The starting design is a 120-residue nanobody (VHH) that lies across the strands and a neighbouring helix of its target, an ArsR family transcriptional regulator from the TACK group. All structures and binding effects described here come from computation, not experiment.

Target sequence: MNSELRERVLRELSKDEVLHVREILNRLNVPISALRQVLNEMVEEGLLERFSHGGYTFYRITAEGRSHLAGGASQGASSEAPDDEPSS

Starting nanobody sequence: DVQLVESGGGLVQPGGSLRLSCAASGDISRVGIRGWYRQAPGKQRELVATILNSGYKLYADSVKGRFTISRDNAKNTVYLQMNSLRPEDTAVYYCNAPKLLSPGNWRDYWGQGTLVTVSS

In silico complex, binder last:
Amino acid sequence: MNSELRERVLRELSKDEVLHVREILNRLNVPISALRQVLNEMVEEGLLERFSHGGYTFYRITAEGRSHLAGGASQGASSEAPDDEPSS
Amino acid sequence: DVQLVESGGGLVQPGGSLRLSCAASGDISRVGIRGWYRQAPGKQRELVATILNSGYKLYADSVKGRFTISRDNAKNTVYLQMNSLRPEDTAVYYCNAPKLLSPGNWRDYWGQGTLVTVSS
């Protein structure tokens, strides 16, 4: 179940490199608590980056995240999550 | 490098309208968000509106229904249509583009700002 959700998150963020959490929620139609848990895990694993802009929290797919897509293009570059993540 | 050039500021009466433009040049790969901020004298810079490459738009509550952010991807330009202007909208308006420079290394690029004065 969570592996399917994780792959759907990667696919959406590969289409639109940066998304707000509400955009992801609307596209996947899942409970927000499940989405937040998966997003947190994926940031911890280096598949996504989380950052703030204007008090809002956004997510971006990393090169490592792109390399995890089945049959998708990969960039090969890796990235580390920023340390300046706000709680909102 | 990203360069942002704002235009369209000026003096306008309450209830009037202005349209701000922010043209981006340089390497805008890894820039997925464009935004407008404003700063009144003695106050902190605050978000006014933002637009993601997906087309998703966010607005500060104080400007909802009056301001509209939009973009023209062919020109790498973001616009802020400002209607029903009020004296409290008086500020220097800045456009913004956060860019990922390298793993874990983010940089916000800012324009020089354009002054909007709403006064009778």

Residues are numbered sequentially along each chain, not by an antibody scheme. From the binder's CDR1, Arg30 forms a salt bridge with target Glu17, and Ile33 rests on target Val18, Phe51, His53 and Phe58. CDR2 covers target Asp16, Val18, Leu19, His20, Glu23, Tyr56 and Phe58, while CDR3 meets target Glu49, Phe51, His53 and Arg60. The binder's framework residues Tyr37 and Leu47 flank the turn at target Gly54. Each variant is made from the running best, initially this design, and compared with it.

The variant Thr50Ser/Tyr56Asn, in CDR2, ranks lower and is set aside. Binder Thr50 only grazes target His53, whereas binder Tyr56 lies against target His20 and Glu23. The variant cannot be placed reliably on the target. Losing the ring is a plausible cause, but the two replacements cannot be separated here.

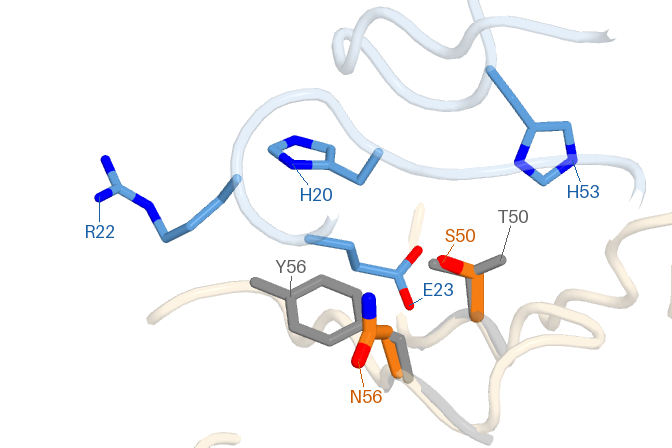
Thr50Ser/Tyr56Asn laid onto the earlier pose near target His20, Arg22, Glu23 and His53, with old side chains gray, new ones orange and target residues blue. In every panel, a dashed line is a polar contact in that particular model; some don't hold up in repeat predictions, and the text doesn't count them.

Arg30Asn, in CDR1, leaves computed binding about level and is not kept. The arginine pairs with target Glu17 and makes a backbone hydrogen bond to target Arg60, but also brings two positive charges close. Asparagine merely brushes Glu17, so lost attraction and relieved repulsion may cancel.

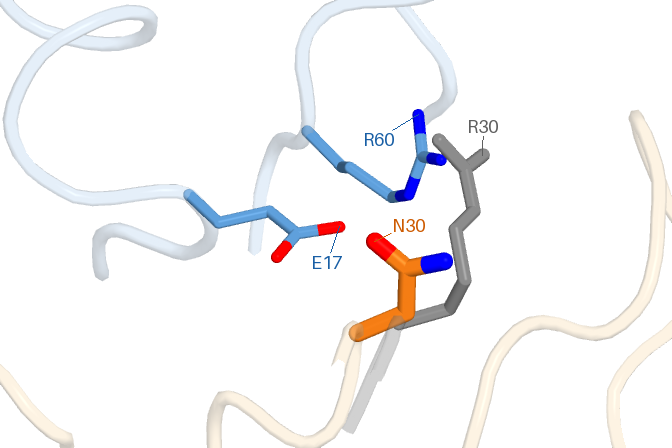
Arg30Asn with target Glu17 and Arg60.

With Leu58Asn, in CDR2, computed binding goes down. The leucine nestles among the rings of target His20, Tyr56 and Phe58. A polar amide probably suits that setting poorly, though the variant gives no dependable pose to inspect.

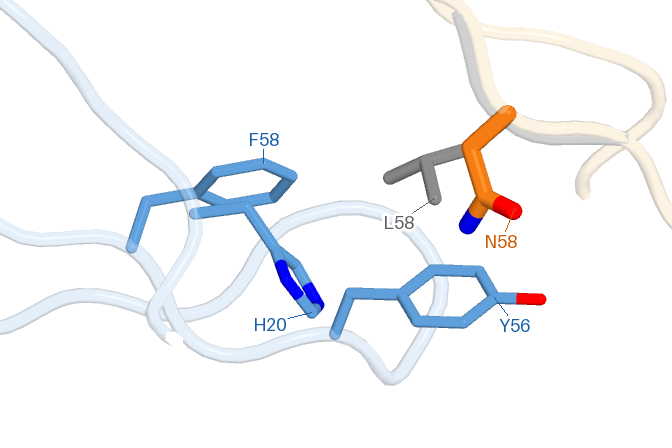
Leu58Asn laid onto the earlier pose, with target His20, Tyr56 and Phe58.

Pro103Ile, in CDR3, is expected to be a stronger binder and becomes the running best. The proline has no lasting target contact, while isoleucine reaches target Glu49 and Thr62. The pose also shifts: binder Tyr56 meets target Arg22, binder Leu100 meets target Val18, and the backbone of binder Tyr59 hydrogen-bonds to target Tyr56. Binder Ile33 leaves target His53, and binder Tyr37 loses its bond to the backbone of target Gly54. The gain may reflect both added nonpolar contact and a loop freed from proline's constraint.

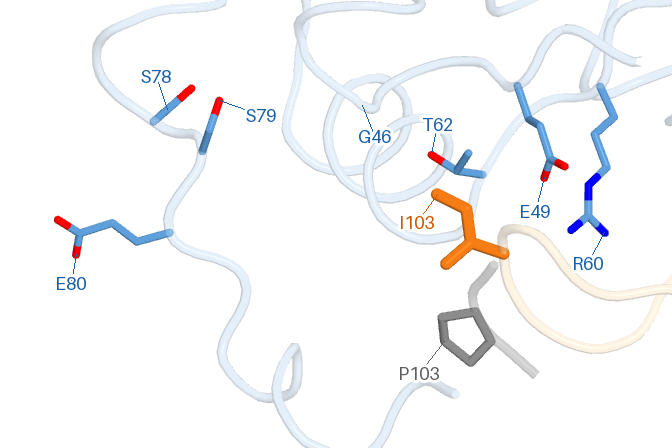
Pro103Ile with target Glu49, Arg60 and Thr62.

Pro98Asp, also in CDR3, ranks far lower. The proline sits against target His53, and with aspartate the binder's placement becomes uncertain. A carboxylate is costly to strip of water, which may count against it beside this ring.

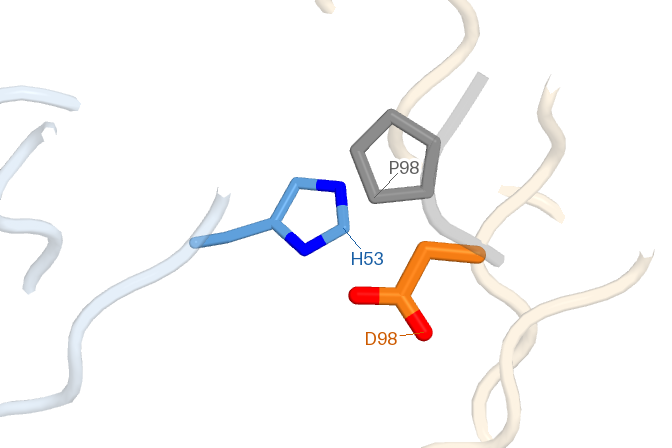
Pro98Asp with target His53.

Computed binding drops steeply with Tyr56His. In the running best, this CDR2 tyrosine spans target His20, Arg22 and Glu23. Histidine yields no trustworthy pose, suggesting that a smaller, more polar ring cannot stand in for it.

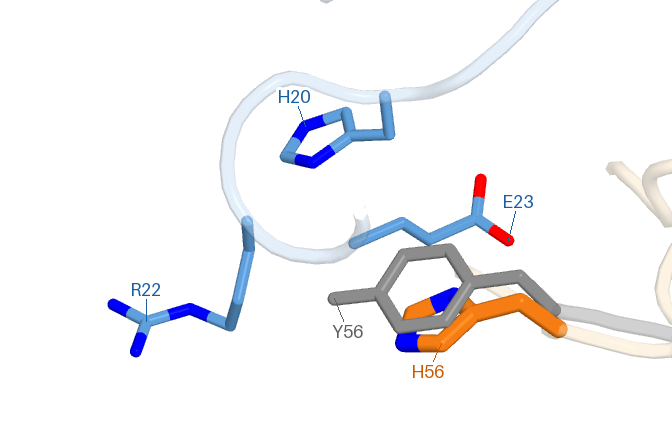
Tyr56His laid onto the earlier pose, with target His20, Arg22 and Glu23.

Leu58Tyr is expected to be a much weaker binder. Leucine's fit against target His20, Tyr56 and Phe58 gives way to an unresolved placement. Taken with the asparagine result, this suggests that the site is selective about both size and polarity.

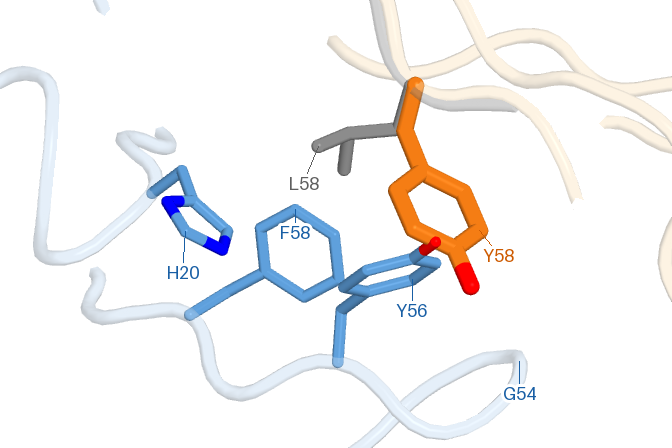
Leu58Tyr laid onto the earlier pose, with target His20, Gly54, Tyr56 and Phe58.

Gly32Tyr, in CDR1, ranks higher and is carried forward. Glycine offers no steady contact, whereas tyrosine lies over target Glu17 and Val18 and hydrogen-bonds to Glu17. Binder Tyr37 regains its bond to target Gly54, and binder Trp106 settles against target Arg60. In exchange, the binder gives up the Arg30 salt bridge to target Glu17, the Leu100 contact with target Val18 and a Ser102 backbone bond to target Arg60. A ring with a hydroxyl seems well matched to a spot that is part nonpolar and part acidic.

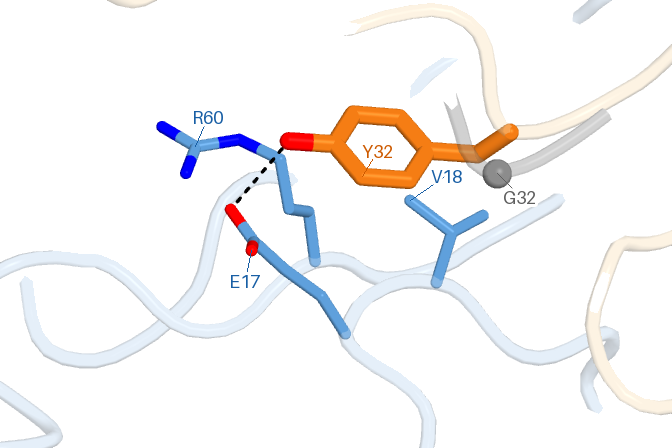
Gly32Tyr with target Glu17, Val18 and Arg60.

For Ser54Tyr, in CDR2, computed binding goes down sharply. Serine sits by target Asp16 and hydrogen-bonds to target Glu23, while tyrosine only leans on Glu23, and the pose moves. Binder Ile33 trades target Val18 and Phe51 for target His53 and Tyr56, and binder Arg30 regains target Glu17 as binder Tyr32 stops resting on it. The bulky ring seems to cost a hydrogen bond and unsettle CDR1 as well.

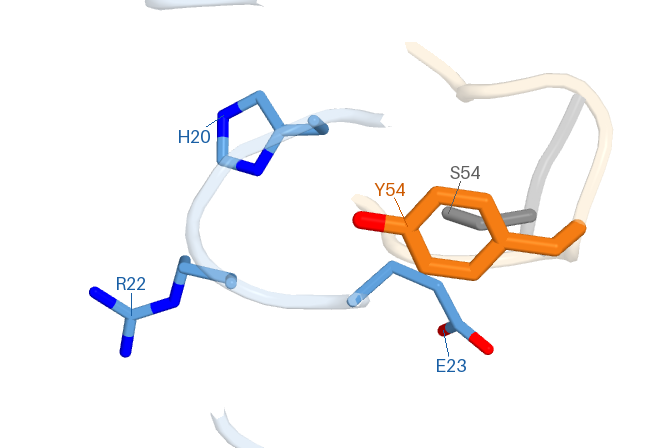
Ser54Tyr, with the old binder laid onto the new pose, beside target His20, Arg22 and Glu23.

Pro98Leu/Leu100His, in CDR3, is expected to be a stronger binder and takes over as the running best. Binder Leu98 keeps proline's contact with target His53 and extends to target Phe51. Binder His100 stays against target Arg60, as leucine did, and adds a hydrogen bond to target Glu49 and contact with target Asp83. Meanwhile, binder Tyr37 lets go of target His53, and binder Ile33 of target Val18. Both new side chains look suited to their neighbours, one nonpolar beside rings and one polar among charges, so neither can take sole credit.

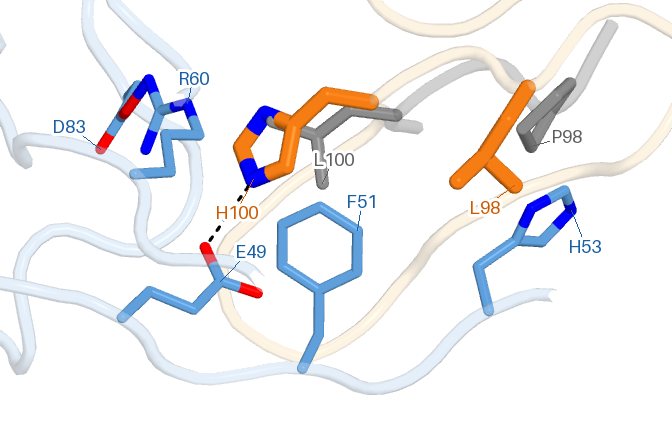
Pro98Leu/Leu100His, with the old binder laid onto the new pose, beside target Glu49, Phe51, His53, Arg60 and Asp83.

Arg30Lys ranks about the same, so arginine stays. By now the arginine forms a salt bridge with target Asp83 while still close to the like charge of target Arg60. Lysine holds no persistent contact, which again suggests that this position contributes little on balance.

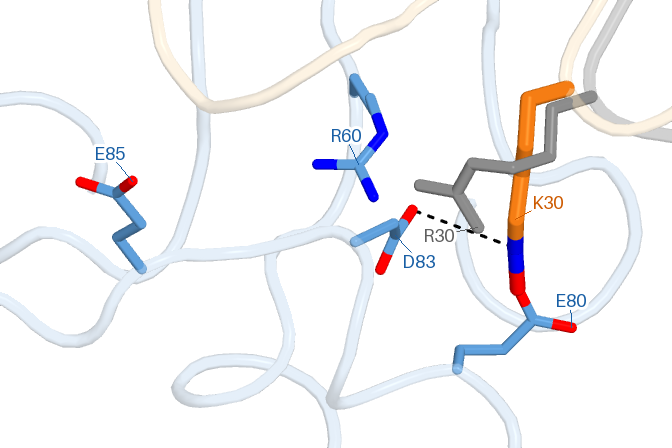
Arg30Lys with target Arg60, Glu80, Asp83 and Glu85.

Tyr56Gln ranks lower. Glutamine keeps tyrosine's contact with target Glu23 but not with target His20, and binder Ser54 loses its hydrogen bond to Glu23. The ring may therefore help position its neighbour as well as cover the histidine.

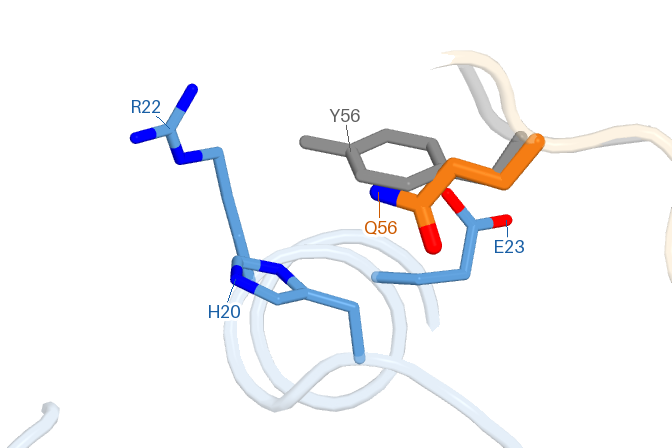
Tyr56Gln with target His20, Arg22 and Glu23.

Ser54Ile is expected to be a far weaker binder. Isoleucine touches target Asp16, Leu19 and Glu23, but cannot make serine's hydrogen bond to Glu23. As with tyrosine here, extra bulk beside acidic groups appears to be a poor exchange for a small, well-placed hydroxyl.

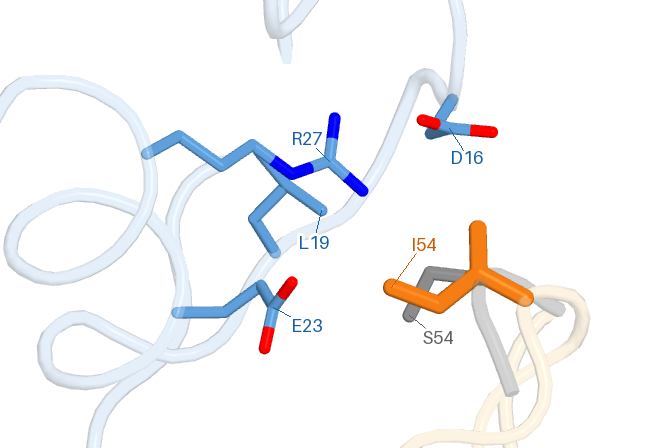
Ser54Ile with target Asp16, Leu19, Glu23 and Arg27.

Ser102Ala, in CDR3, makes no clear difference to computed binding and is not adopted. Both residues only skim target Glu49, so the hydroxyl seems dispensable.

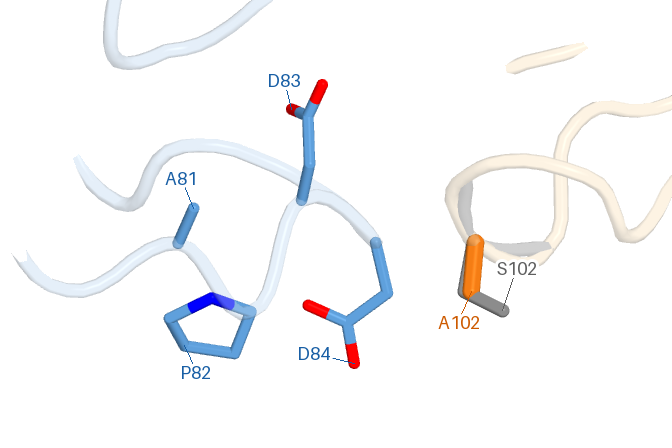
Ser102Ala with target Ala81, Pro82, Asp83 and Asp84.

With Tyr56Thr/Ile103Lys, computed binding goes down. Binder Thr56 hydrogen-bonds to target Glu23 but lacks tyrosine's contact with target His20. Binder Lys103 exchanges isoleucine's contact with target Thr62 for a backbone-to-backbone hydrogen bond with target Asp83. The new polar bonds apparently do not repay the lost packing, and either replacement could be responsible.

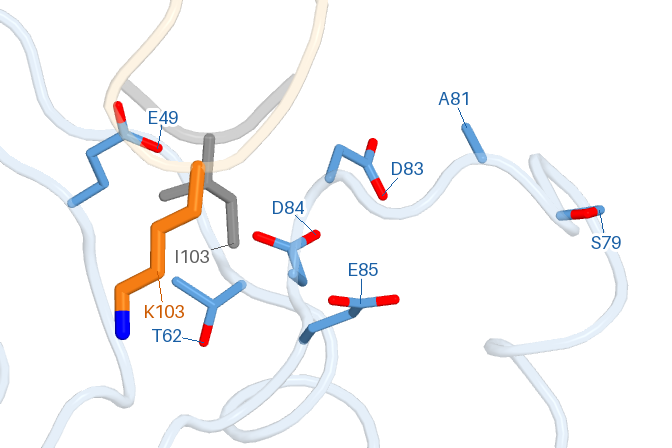
Ile103Lys with target Glu49, Thr62 and Asp83.

Tyr56Arg is expected to be a weaker binder. Arginine might seem a natural partner for target Glu23, yet it touches that residue without forming a salt bridge. Like glutamine and threonine, it leaves target His20 without tyrosine's cover.

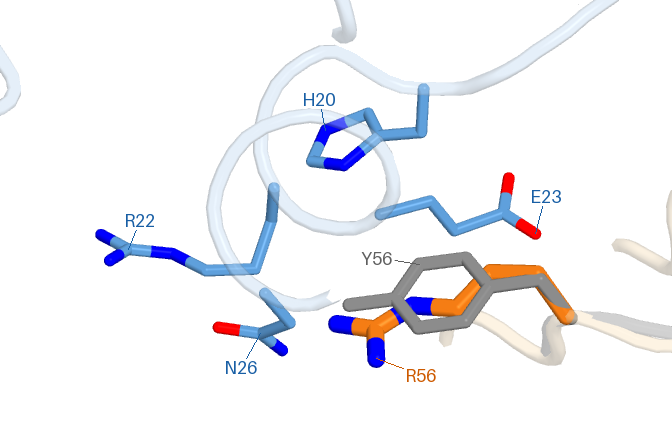
Tyr56Arg with target His20, Arg22, Glu23 and Asn26.

Ser102Arg ranks roughly level with the running best and is not retained. Where serine scarcely meets target Glu49, arginine reaches target Glu85 and forms a salt bridge. That residue lies in the target's acidic tail, which is probably mobile and wet enough for an ion pair to be worth little.

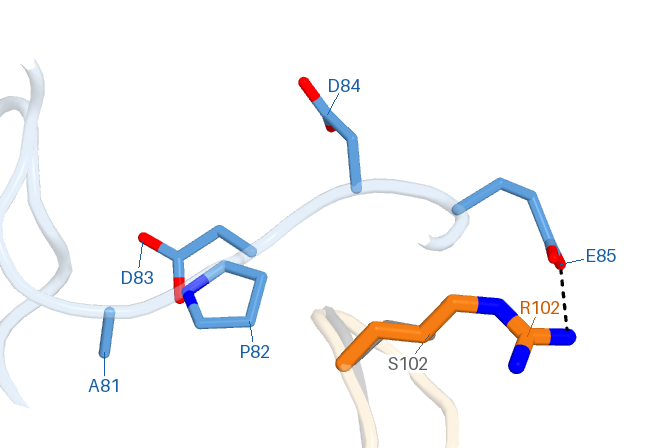
Ser102Arg with target Pro82, Asp83, Asp84 and Glu85.

His100Arg/Ile103Pro ranks lower. In place of histidine's hydrogen bond, binder Arg100 forms salt bridges with target Glu49 and Asp83, but it also presses a positive charge against target Arg60. Binder Pro103 lies by target Asp83 and Asp84 instead of target Thr62. Undoing the earlier gain at position 103 could explain the drop, so arginine's own effect remains open.

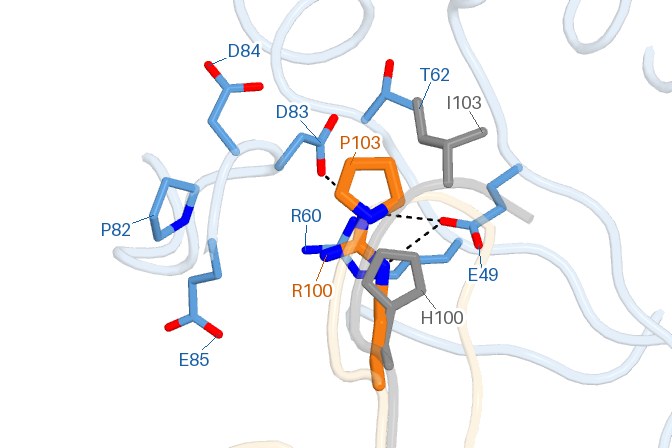
His100Arg/Ile103Pro with target Glu49, Arg60, Thr62, Asp83 and Asp84.

Leu58Asp sends computed binding a long way down. Aspartate forms a salt bridge with target Arg22 and hydrogen-bonds to target Tyr56, but loses leucine's contacts with target His20 and Phe58. The backbone bond from binder Tyr59 to target Tyr56 also disappears. New polar interactions seem unable to replace a close nonpolar fit here.

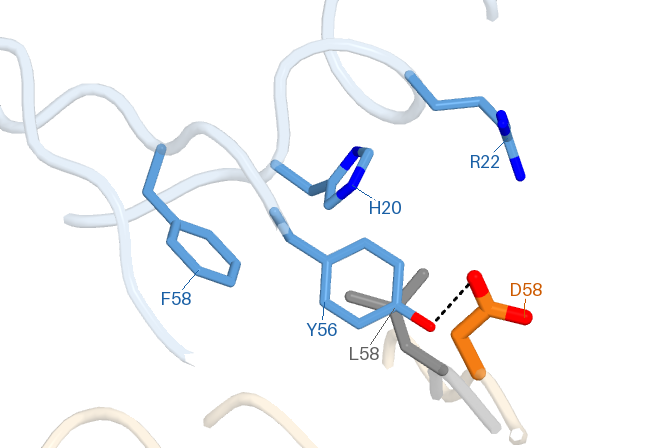
Leu58Asp with target His20, Arg22, Tyr56 and Phe58.

The overall best design carries Gly32Tyr/Pro98Leu/Leu100His/Pro103Ile. It ranks far higher than the starting design, and its interface is predicted with confidence.

Final nanobody sequence: DVQLVESGGGLVQPGGSLRLSCAASGDISRVYIRGWYRQAPGKQRELVATILNSGYKLYADSVKGRFTISRDNAKNTVYLQMNSLRPEDTAVYYCNALKHLSIGNWRDYWGQGTLVTVSS

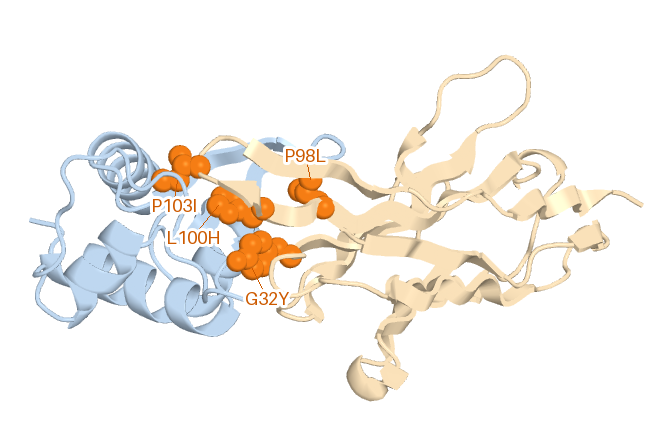
The whole final complex, with the target pale blue, the binder pale orange and side chains that differ from the start as orange spheres.

For this target, the predictions favor keeping CDR2 intact and extending the contacts of CDR1 and CDR3. In CDR2, that means a small hydrogen-bonding serine at binder position 54 for target Glu23, tyrosine at 56 over target His20, and leucine at 58 among target His20, Tyr56 and Phe58. Elsewhere they favor tyrosine at binder position 32 for target Glu17 and Val18, and nonpolar isoleucine at 103 by target Thr62. Leucine at 98, against target Phe51 and His53, and histidine at 100, bonded to target Glu49, are supported as a pair. Binder Ile33 and Trp106 also cover the target's strands, although their importance is untested, and positions 30 and 102 tolerate the replacements tried.

The predictions argue against bulk at binder position 54, giving up tyrosine at 56, polar or oversized residues at 58, and aspartate at 98. Added salt bridges bring no computed gain in these variants, so close, well-shaped packing with a few well-placed hydrogen bonds looks the better guide.